The target was the phage gp6-like head-tail connector protein from Staphylococcus pseudintermedius.

Target sequence: MLTLELEDVKNRLRIDHDFDDAEIKGLIQASEQEIQGAVSGYKKADAFYEDNALYRLAVVNQVGHHYESRATTSQFVKHDVAPSSLALIQSLRGAYALWKSDASNTE

Starting nanobody, numbered sequentially along the chain: QVQLQESGGGLVQPGGSLRLSCAASGFTFSSATLRWYRQAPGEEREFVAFILPGTNITNYADSVKGRFTISRDNGKNTLYLQMNSLKPEDTAVYFCVASRPGYGDSWGQGTQVTVSS

Modelled complex:
């Protein structure tokens, strides 16, 4: 399974400092667990997620969501982030159902 | 009024254990991302661990993984950090941090942990 690179995530979220790097790495891992739990549950689906651009976008969006809750003021507009995680999750669920229905992908 | 109060710090020998507690009030505890940070003298604050709301997914800094365990008790509005196999480099002030959607971070005052012979 492809791991999102820290610097790519930081660039997407417009983070230009290194102060939060350890936490952002943790948020990437946690967000992967959240997205995969919502899409495929407890089933092994590493091949579905590998090289999956929609999955990568969903994870980045979720990292941004968690990271923005750390903003120093609660009244400011959130960073520009890709479409909502819910919409991405629904699209991934549809794609996963089709992928899973292919006999070569079962097991 | 958001309040976070850490406790459980102290002096401990290398290899020892401590359990930190953070009592929280003034916000919906169960909906917050909860974190521990630490700061050694002359150093910047360092991420230790977080626990996400709902799913309770946890993550740890590499330097503490396998030795520290973060947990939460929503019934008591309390965040915990169990620290085992403590090392001198774990010496720091440990901060409880609560992050609420749309409200940013709220920080406690910190509790001192000293690991020394």

All structures and outcomes described here were predicted by a model, and none was tested experimentally.

## Mutant 1: positions 52 and 101

The substitutions in the binder were leucine 52 to tyrosine and proline 101 to arginine. Leu52, in CDR2, had rested against target Glu34 and His66, while Pro101, in CDR3, had grazed target Ser69. The mutant was predicted to rank far below the running best, the starting nanobody. It could not be placed reliably on the target, and either larger side chain might have been responsible.

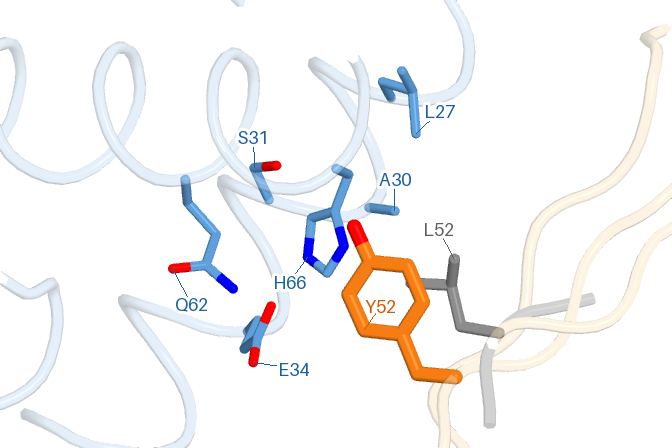
Leucine 52 to tyrosine near target Glu34 and His66, with the old side chain gray, the new one orange and target residues blue. The close-ups each come from a single predicted structure, whose polar contacts are dashed; the text counts only contacts that most of the models share.

## Mutant 2: position 57

Isoleucine 57, which lay in CDR2 against the target helix at Ala30, Gln33 and Glu34, was changed to proline. In the model, the binder appeared to bind far less tightly. No dependable binding mode emerged. Proline restricts the backbone and lacks an amide hydrogen, so it may have distorted this part of CDR2.

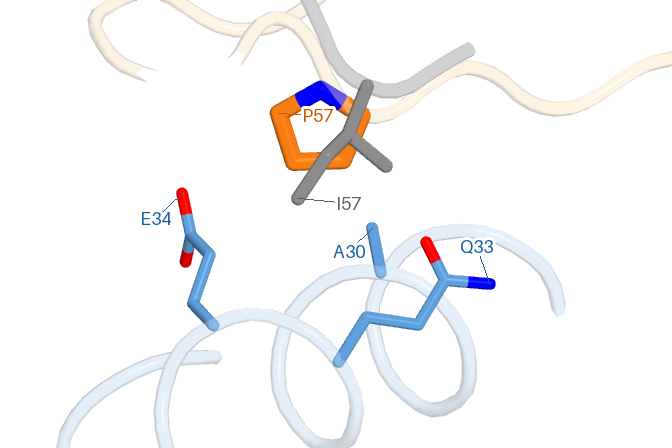
Isoleucine 57 to proline, with target Ala30, Gln33 and Glu34.

## Mutant 3: positions 33 and 57

Threonine 33 to methionine was combined with isoleucine 57 to proline. Thr33, in CDR1, had made no consistent target contact, whereas Ile57 had covered target Ala30, Gln33 and Glu34. The computed verdict was destabilizing for binding. The complex was again uncertain, and the proline could account for a loss, though this one was smaller than with proline alone.

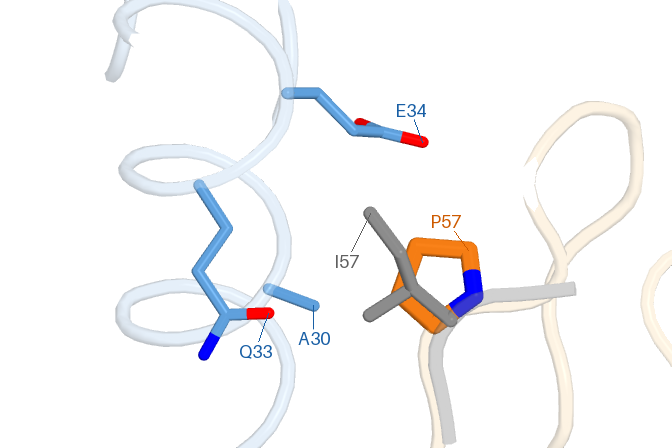
Isoleucine 57 to proline beside target Ala30, Gln33 and Glu34.

## Mutant 4: positions 50 and 101

Phenylalanine 50 to leucine accompanied proline 101 to arginine. The CDR2 ring had spanned target Glu23, Gly26, Leu27 and Ala30, and the proline had only brushed target Ser69. The pair made predicted binding weaker. With no trustworthy structure, the contacts offered no explanation.

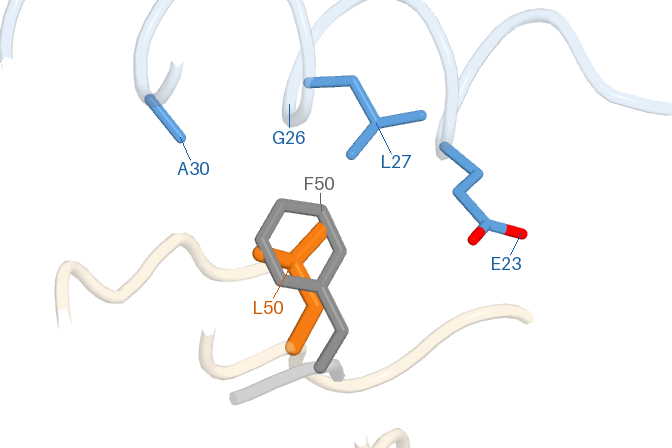
Phenylalanine 50 to leucine, with target Glu23, Gly26, Leu27 and Ala30.

## Mutant 5: positions 50 and 99

Phenylalanine 50 to leucine was paired with serine 99 to phenylalanine. Phe50 had covered the same target patch from Glu23 to Ala30, and Ser99, in CDR3, had lightly touched target Ser69 and Arg70. Given these substitutions, the model expected diminished binding. The binder's position was unresolved, and the effects of a smaller residue at 50 and a bulkier one at 99 could not be separated.

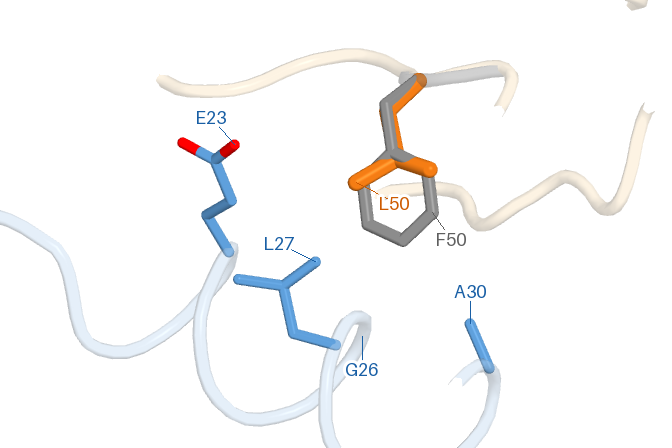
Phenylalanine 50 to leucine, laid onto the earlier design's pose beside target Glu23, Gly26, Leu27 and Ala30.

## Mutant 6: positions 100 and 104

CDR3 received arginine 100 to aspartate and glycine 104 to phenylalanine. Arg100 had grazed target Ser69, with which Gly104 had shared a backbone-to-backbone hydrogen bond. Compared with the running best, the pair produced looser predicted binding. No clear arrangement was found. The charge reversal may have disfavored this acidic target, or the loop may have needed glycine's flexibility.

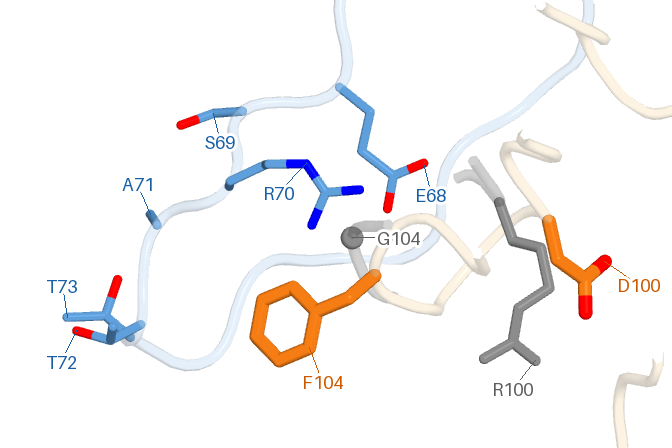
Arginine 100 to aspartate and glycine 104 to phenylalanine, with the target stretch from Glu68 to Thr73.

## Mutant 7: position 101

Proline 101, at the edge of target Ser69, was changed to arginine alone. The mutant was predicted to rank alongside the running best and was not kept. Arg101 lay against target His65 and hydrogen-bonded to it, without evident net benefit. This tolerance suggested that the losses in mutants 1 and 4 had involved the substitutions at 52 and 50.

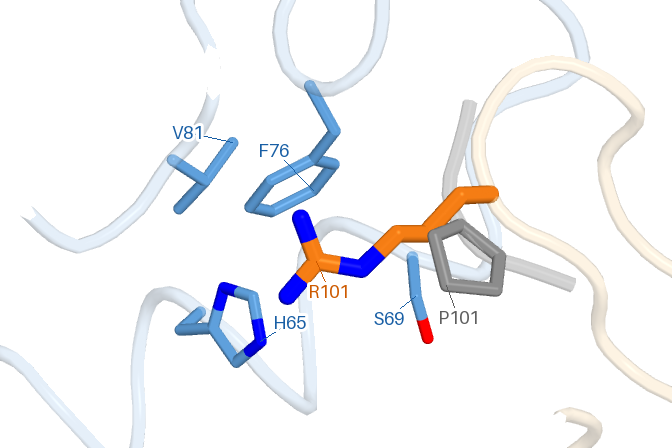
Proline 101 to arginine, with target His65, Ser69, Phe76 and Val81.

## Mutant 8: positions 57 and 102

The substitutions were isoleucine 57 to valine and glycine 102 to lysine. Ile57 had contacted target Ala30, Gln33 and Glu34, and Gly102 had skimmed target Ser74 and Gln75. The modelled binder appeared to bind about as tightly, and the running best stayed unchanged. Val57 retained only Ala30, and Lys102 found no lasting partner. Target Glu34 lost binder Leu52 but gained packing and a hydrogen bond from binder Thr55, which may have compensated.

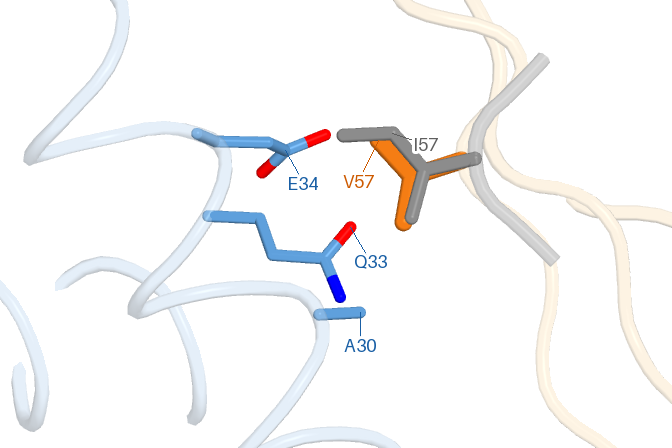
Isoleucine 57 to valine, with target Ala30, Gln33 and Glu34.

## Mutant 9: position 33

Threonine 33, which had no regular partner on the target, was changed to methionine alone. The substitution was predicted to stabilize binding, and this mutant became the running best. Met33 made light contact with target Glu23, Leu27 and His66. Its long, flexible, nonpolar side chain probably reached into space that threonine had left empty.

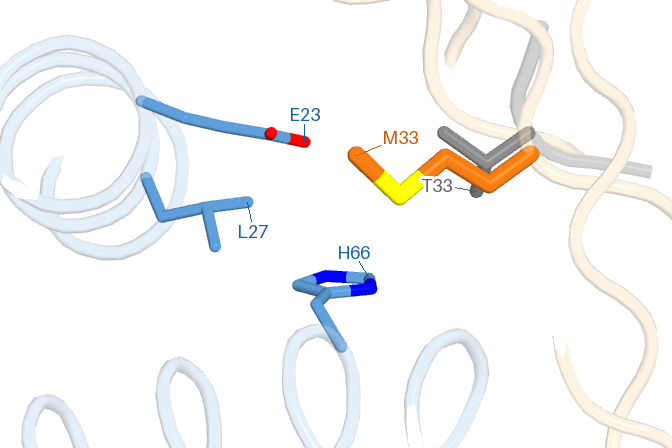
Threonine 33 to methionine, with target Glu23, Leu27 and His66.

## Mutant 10: positions 57 and 99

Isoleucine 57 to leucine and serine 99 to aspartate were introduced into the Met33 design. Ile57 had met target Ala30, Gln33 and Glu34, and Ser99 had brushed target Ser69 and Arg70. Together they made computed binding weaker. Asp99 pressed against both of serine's neighbors and hydrogen-bonded to the Arg70 backbone, but neither Leu57 nor binder Leu52 now packed against target Glu34. That loss, or the cost of enclosing a charged aspartate, may have outweighed the new bond.

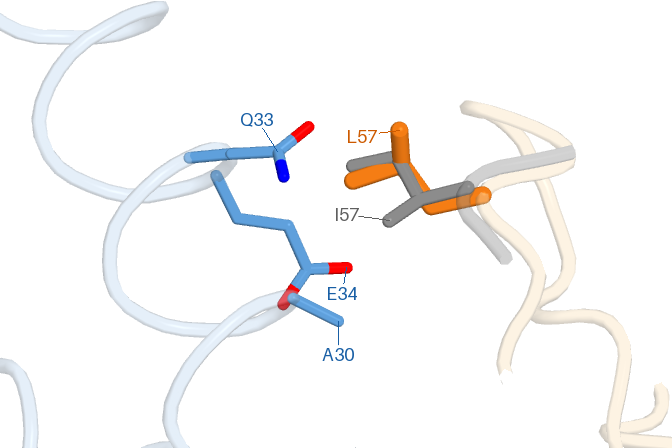
Isoleucine 57 to leucine, with target Ala30, Gln33 and Glu34.

## Mutant 11: position 52

Leucine 52, seated against target Glu34 and His66, was changed to tyrosine alone. Given this substitution, the model expected greatly diminished binding. No convincing complex formed. The rigid ring and its hydroxyl probably fitted poorly between the two target helices, which would also explain mutant 1.

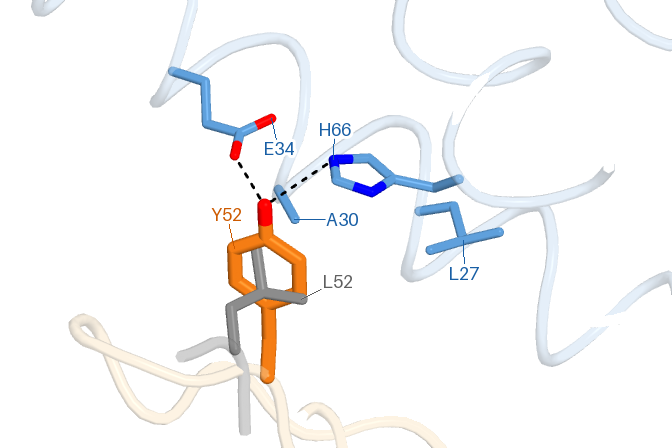
Leucine 52 to tyrosine, with target Leu27, Ala30, Glu34 and His66.

## Mutant 12: positions 57 and 104

Isoleucine 57 to proline was joined by glycine 104 to aspartate. Ile57 had lain on target Ala30, Gln33 and Glu34, and Gly104 had run lightly along the target from Ser69 to Thr73. Relative to the running best, the pair produced far looser predicted binding. The model settled on no reliable placement. Pro57 had been very costly by itself, so the role of Asp104 remained unknown.

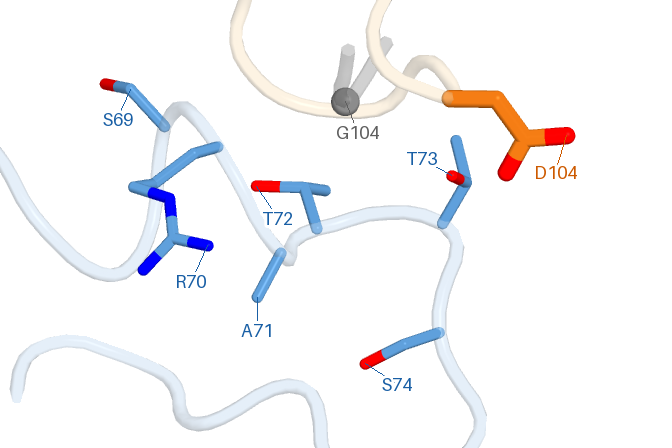
Glycine 104 to aspartate, laid onto the earlier design's pose beside target Ser69 to Ser74.

## Mutant 13: positions 50 and 99

This mutant combined phenylalanine 50 to methionine with serine 99 to valine. Phe50 had contacted target Glu23, Gly26, Leu27 and Ala30, and Ser99 had just reached target Ser69 and Arg70. Its predicted rank was far below the running best. The structure was too uncertain to explain why, although every mutant lacking Ser99 had fared worse.

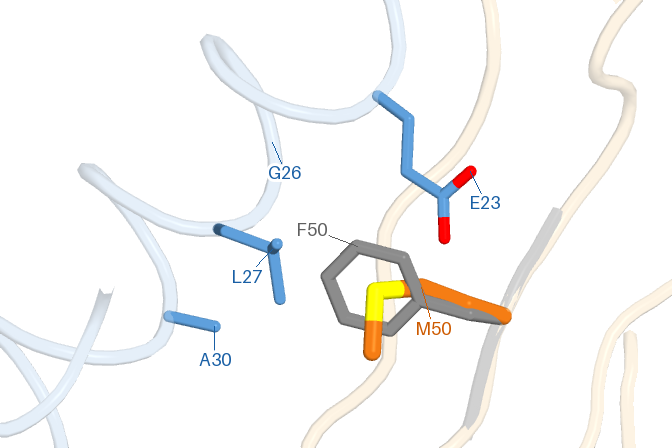
Phenylalanine 50 to methionine, laid onto the earlier design's pose beside target Glu23, Gly26, Leu27 and Ala30.

## Mutant 14: positions 52 and 103

Leucine 52 to phenylalanine was made with tyrosine 103 to serine. Leu52 had adjoined target Glu34 and His66, and Tyr103 had grazed target Thr72 and Thr73. In the model, the binder appeared to bind less tightly. Phe52 kept leucine's partners and added target Leu27 and Ala30, while Ser103 had no persistent contact. The ring may have crowded the site, as suspected for tyrosine, but the loss of Tyr103 could also have mattered.

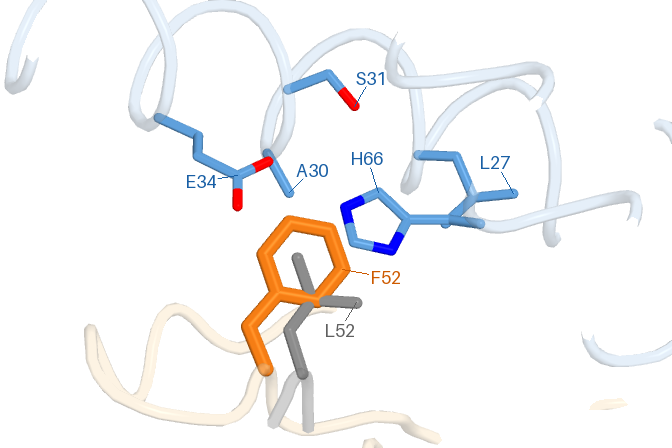
Leucine 52 to phenylalanine, with target Leu27, Ala30, Glu34 and His66.

## Mutant 15: positions 50 and 59

CDR2 received phenylalanine 50 to leucine and asparagine 59 to glycine. Phe50 had covered target Glu23, Gly26, Leu27 and Ala30, while Asn59 had touched target Gly26 and hydrogen-bonded to target Gln29. The computed verdict was stabilizing for binding, and both were carried into a new running best.

Leu50 kept Gly26 and Leu27, and Gly59 only skimmed the helix. In the binder framework, the Tyr60 backbone gained a hydrogen bond to target Gln29, and Asp62 formed a salt bridge with target Lys25. Binder Leu52 and Asp105 lost packing against target Glu34 and Arg70, respectively. The two smaller residues may have let the framework settle closer. Since Leu50 had appeared in two weaker mutants, its value probably depended on its neighbors.

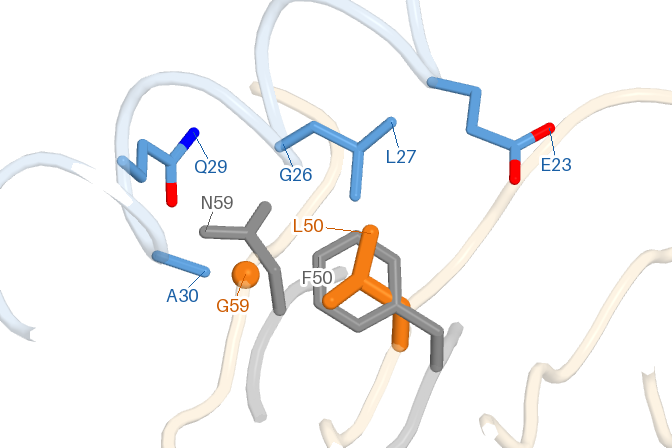
Phenylalanine 50 to leucine and asparagine 59 to glycine, with target Glu23, Gly26, Leu27, Gln29 and Ala30.

## Mutant 16: positions 35 and 101

Arginine 35 to lysine was combined with proline 101 to arginine. Arg35, in CDR1, had formed a salt bridge with target Glu23 but also pressed against the like-charged target Arg70. Pro101 had brushed target Ser69 and Val77. The pair made predicted binding stronger and was carried forward.

Lys35 preserved the salt bridge and no longer packed against Arg70, though the charges remained close. Arg101 hydrogen-bonded to the side chain and backbone of target His65 and lay against His65, Ser69 and Val77. Binder Phe47 also reached target Gly26. Because Arg101 had been neutral earlier, the gain may have come from relieved crowding at 35, a better setting for Arg101, or both.

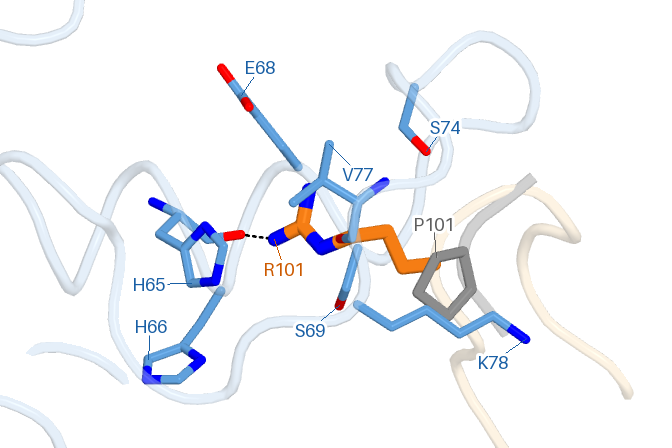
Proline 101 to arginine, with target His65, Ser69 and Val77.

## Mutant 17: positions 33 and 105

The substitutions were methionine 33 to isoleucine and aspartate 105 to glutamate. Met33 had by then packed against target Leu27, and Asp105, in CDR3, had formed a salt bridge with target Arg70. Given the pair, the model expected diminished binding. Ile33 contacted target His66 in place of Leu27. Glu105 kept the bridge and packed against Arg70, but approached the like-charged target Glu23. Binder Ser99 gained a hydrogen bond to the target Ser69 backbone, while binder Leu50 lost target Gly26. Charge repulsion or poorer nonpolar packing could explain the decline.

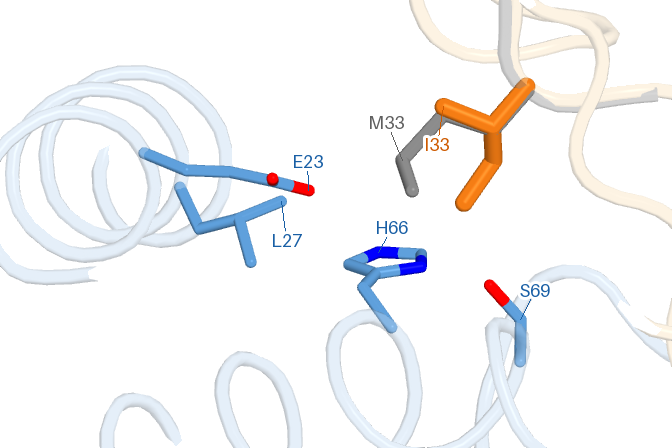
Methionine 33 to isoleucine, with target Glu23, Leu27, His66 and Ser69.

## What the predictions favored

The best design was mutant 16, carrying Met33, Lys35, Leu50, Gly59 and Arg101. It was predicted to rank far above the start, with moderate confidence in its interface.

Final sequence: QVQLQESGGGLVQPGGSLRLSCAASGFTFSSAMLKWYRQAPGEEREFVALILPGTNITGYADSVKGRFTISRDNGKNTLYLQMNSLKPEDTAVYFCVASRRGYGDSWGQGTQVTVSS

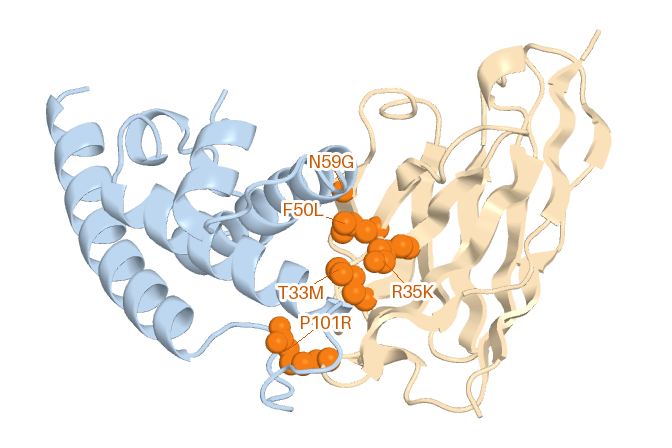
The whole final complex, with the target pale blue, the binder pale orange and side chains differing from the start as orange spheres.

The predictions favored nonpolar side chains along the target helix from Ala22 to Glu34: methionine at binder position 33, phenylalanine at 47, leucine at 50 together with glycine at 59, leucine at 52 and isoleucine at 57. Met33 was the only gain isolated by a single substitution.

Polar contacts surrounded this patch. Binder Lys35 and Tyr37 engaged target Glu23, binder Asp62 and Asp105 paired with target Lys25 and Arg70, and binder Arg101 bonded to target His65. The binder backbone at 58 and 60 hydrogen-bonded to target Gln33 and Gln29.

The predictions most clearly disfavored proline at 57 and tyrosine at 52. On weaker evidence, from paired substitutions only, they also argued against phenylalanine at 52, replacing Ser99 or Gly104, and lengthening the acidic side chain at 105 toward target Glu23.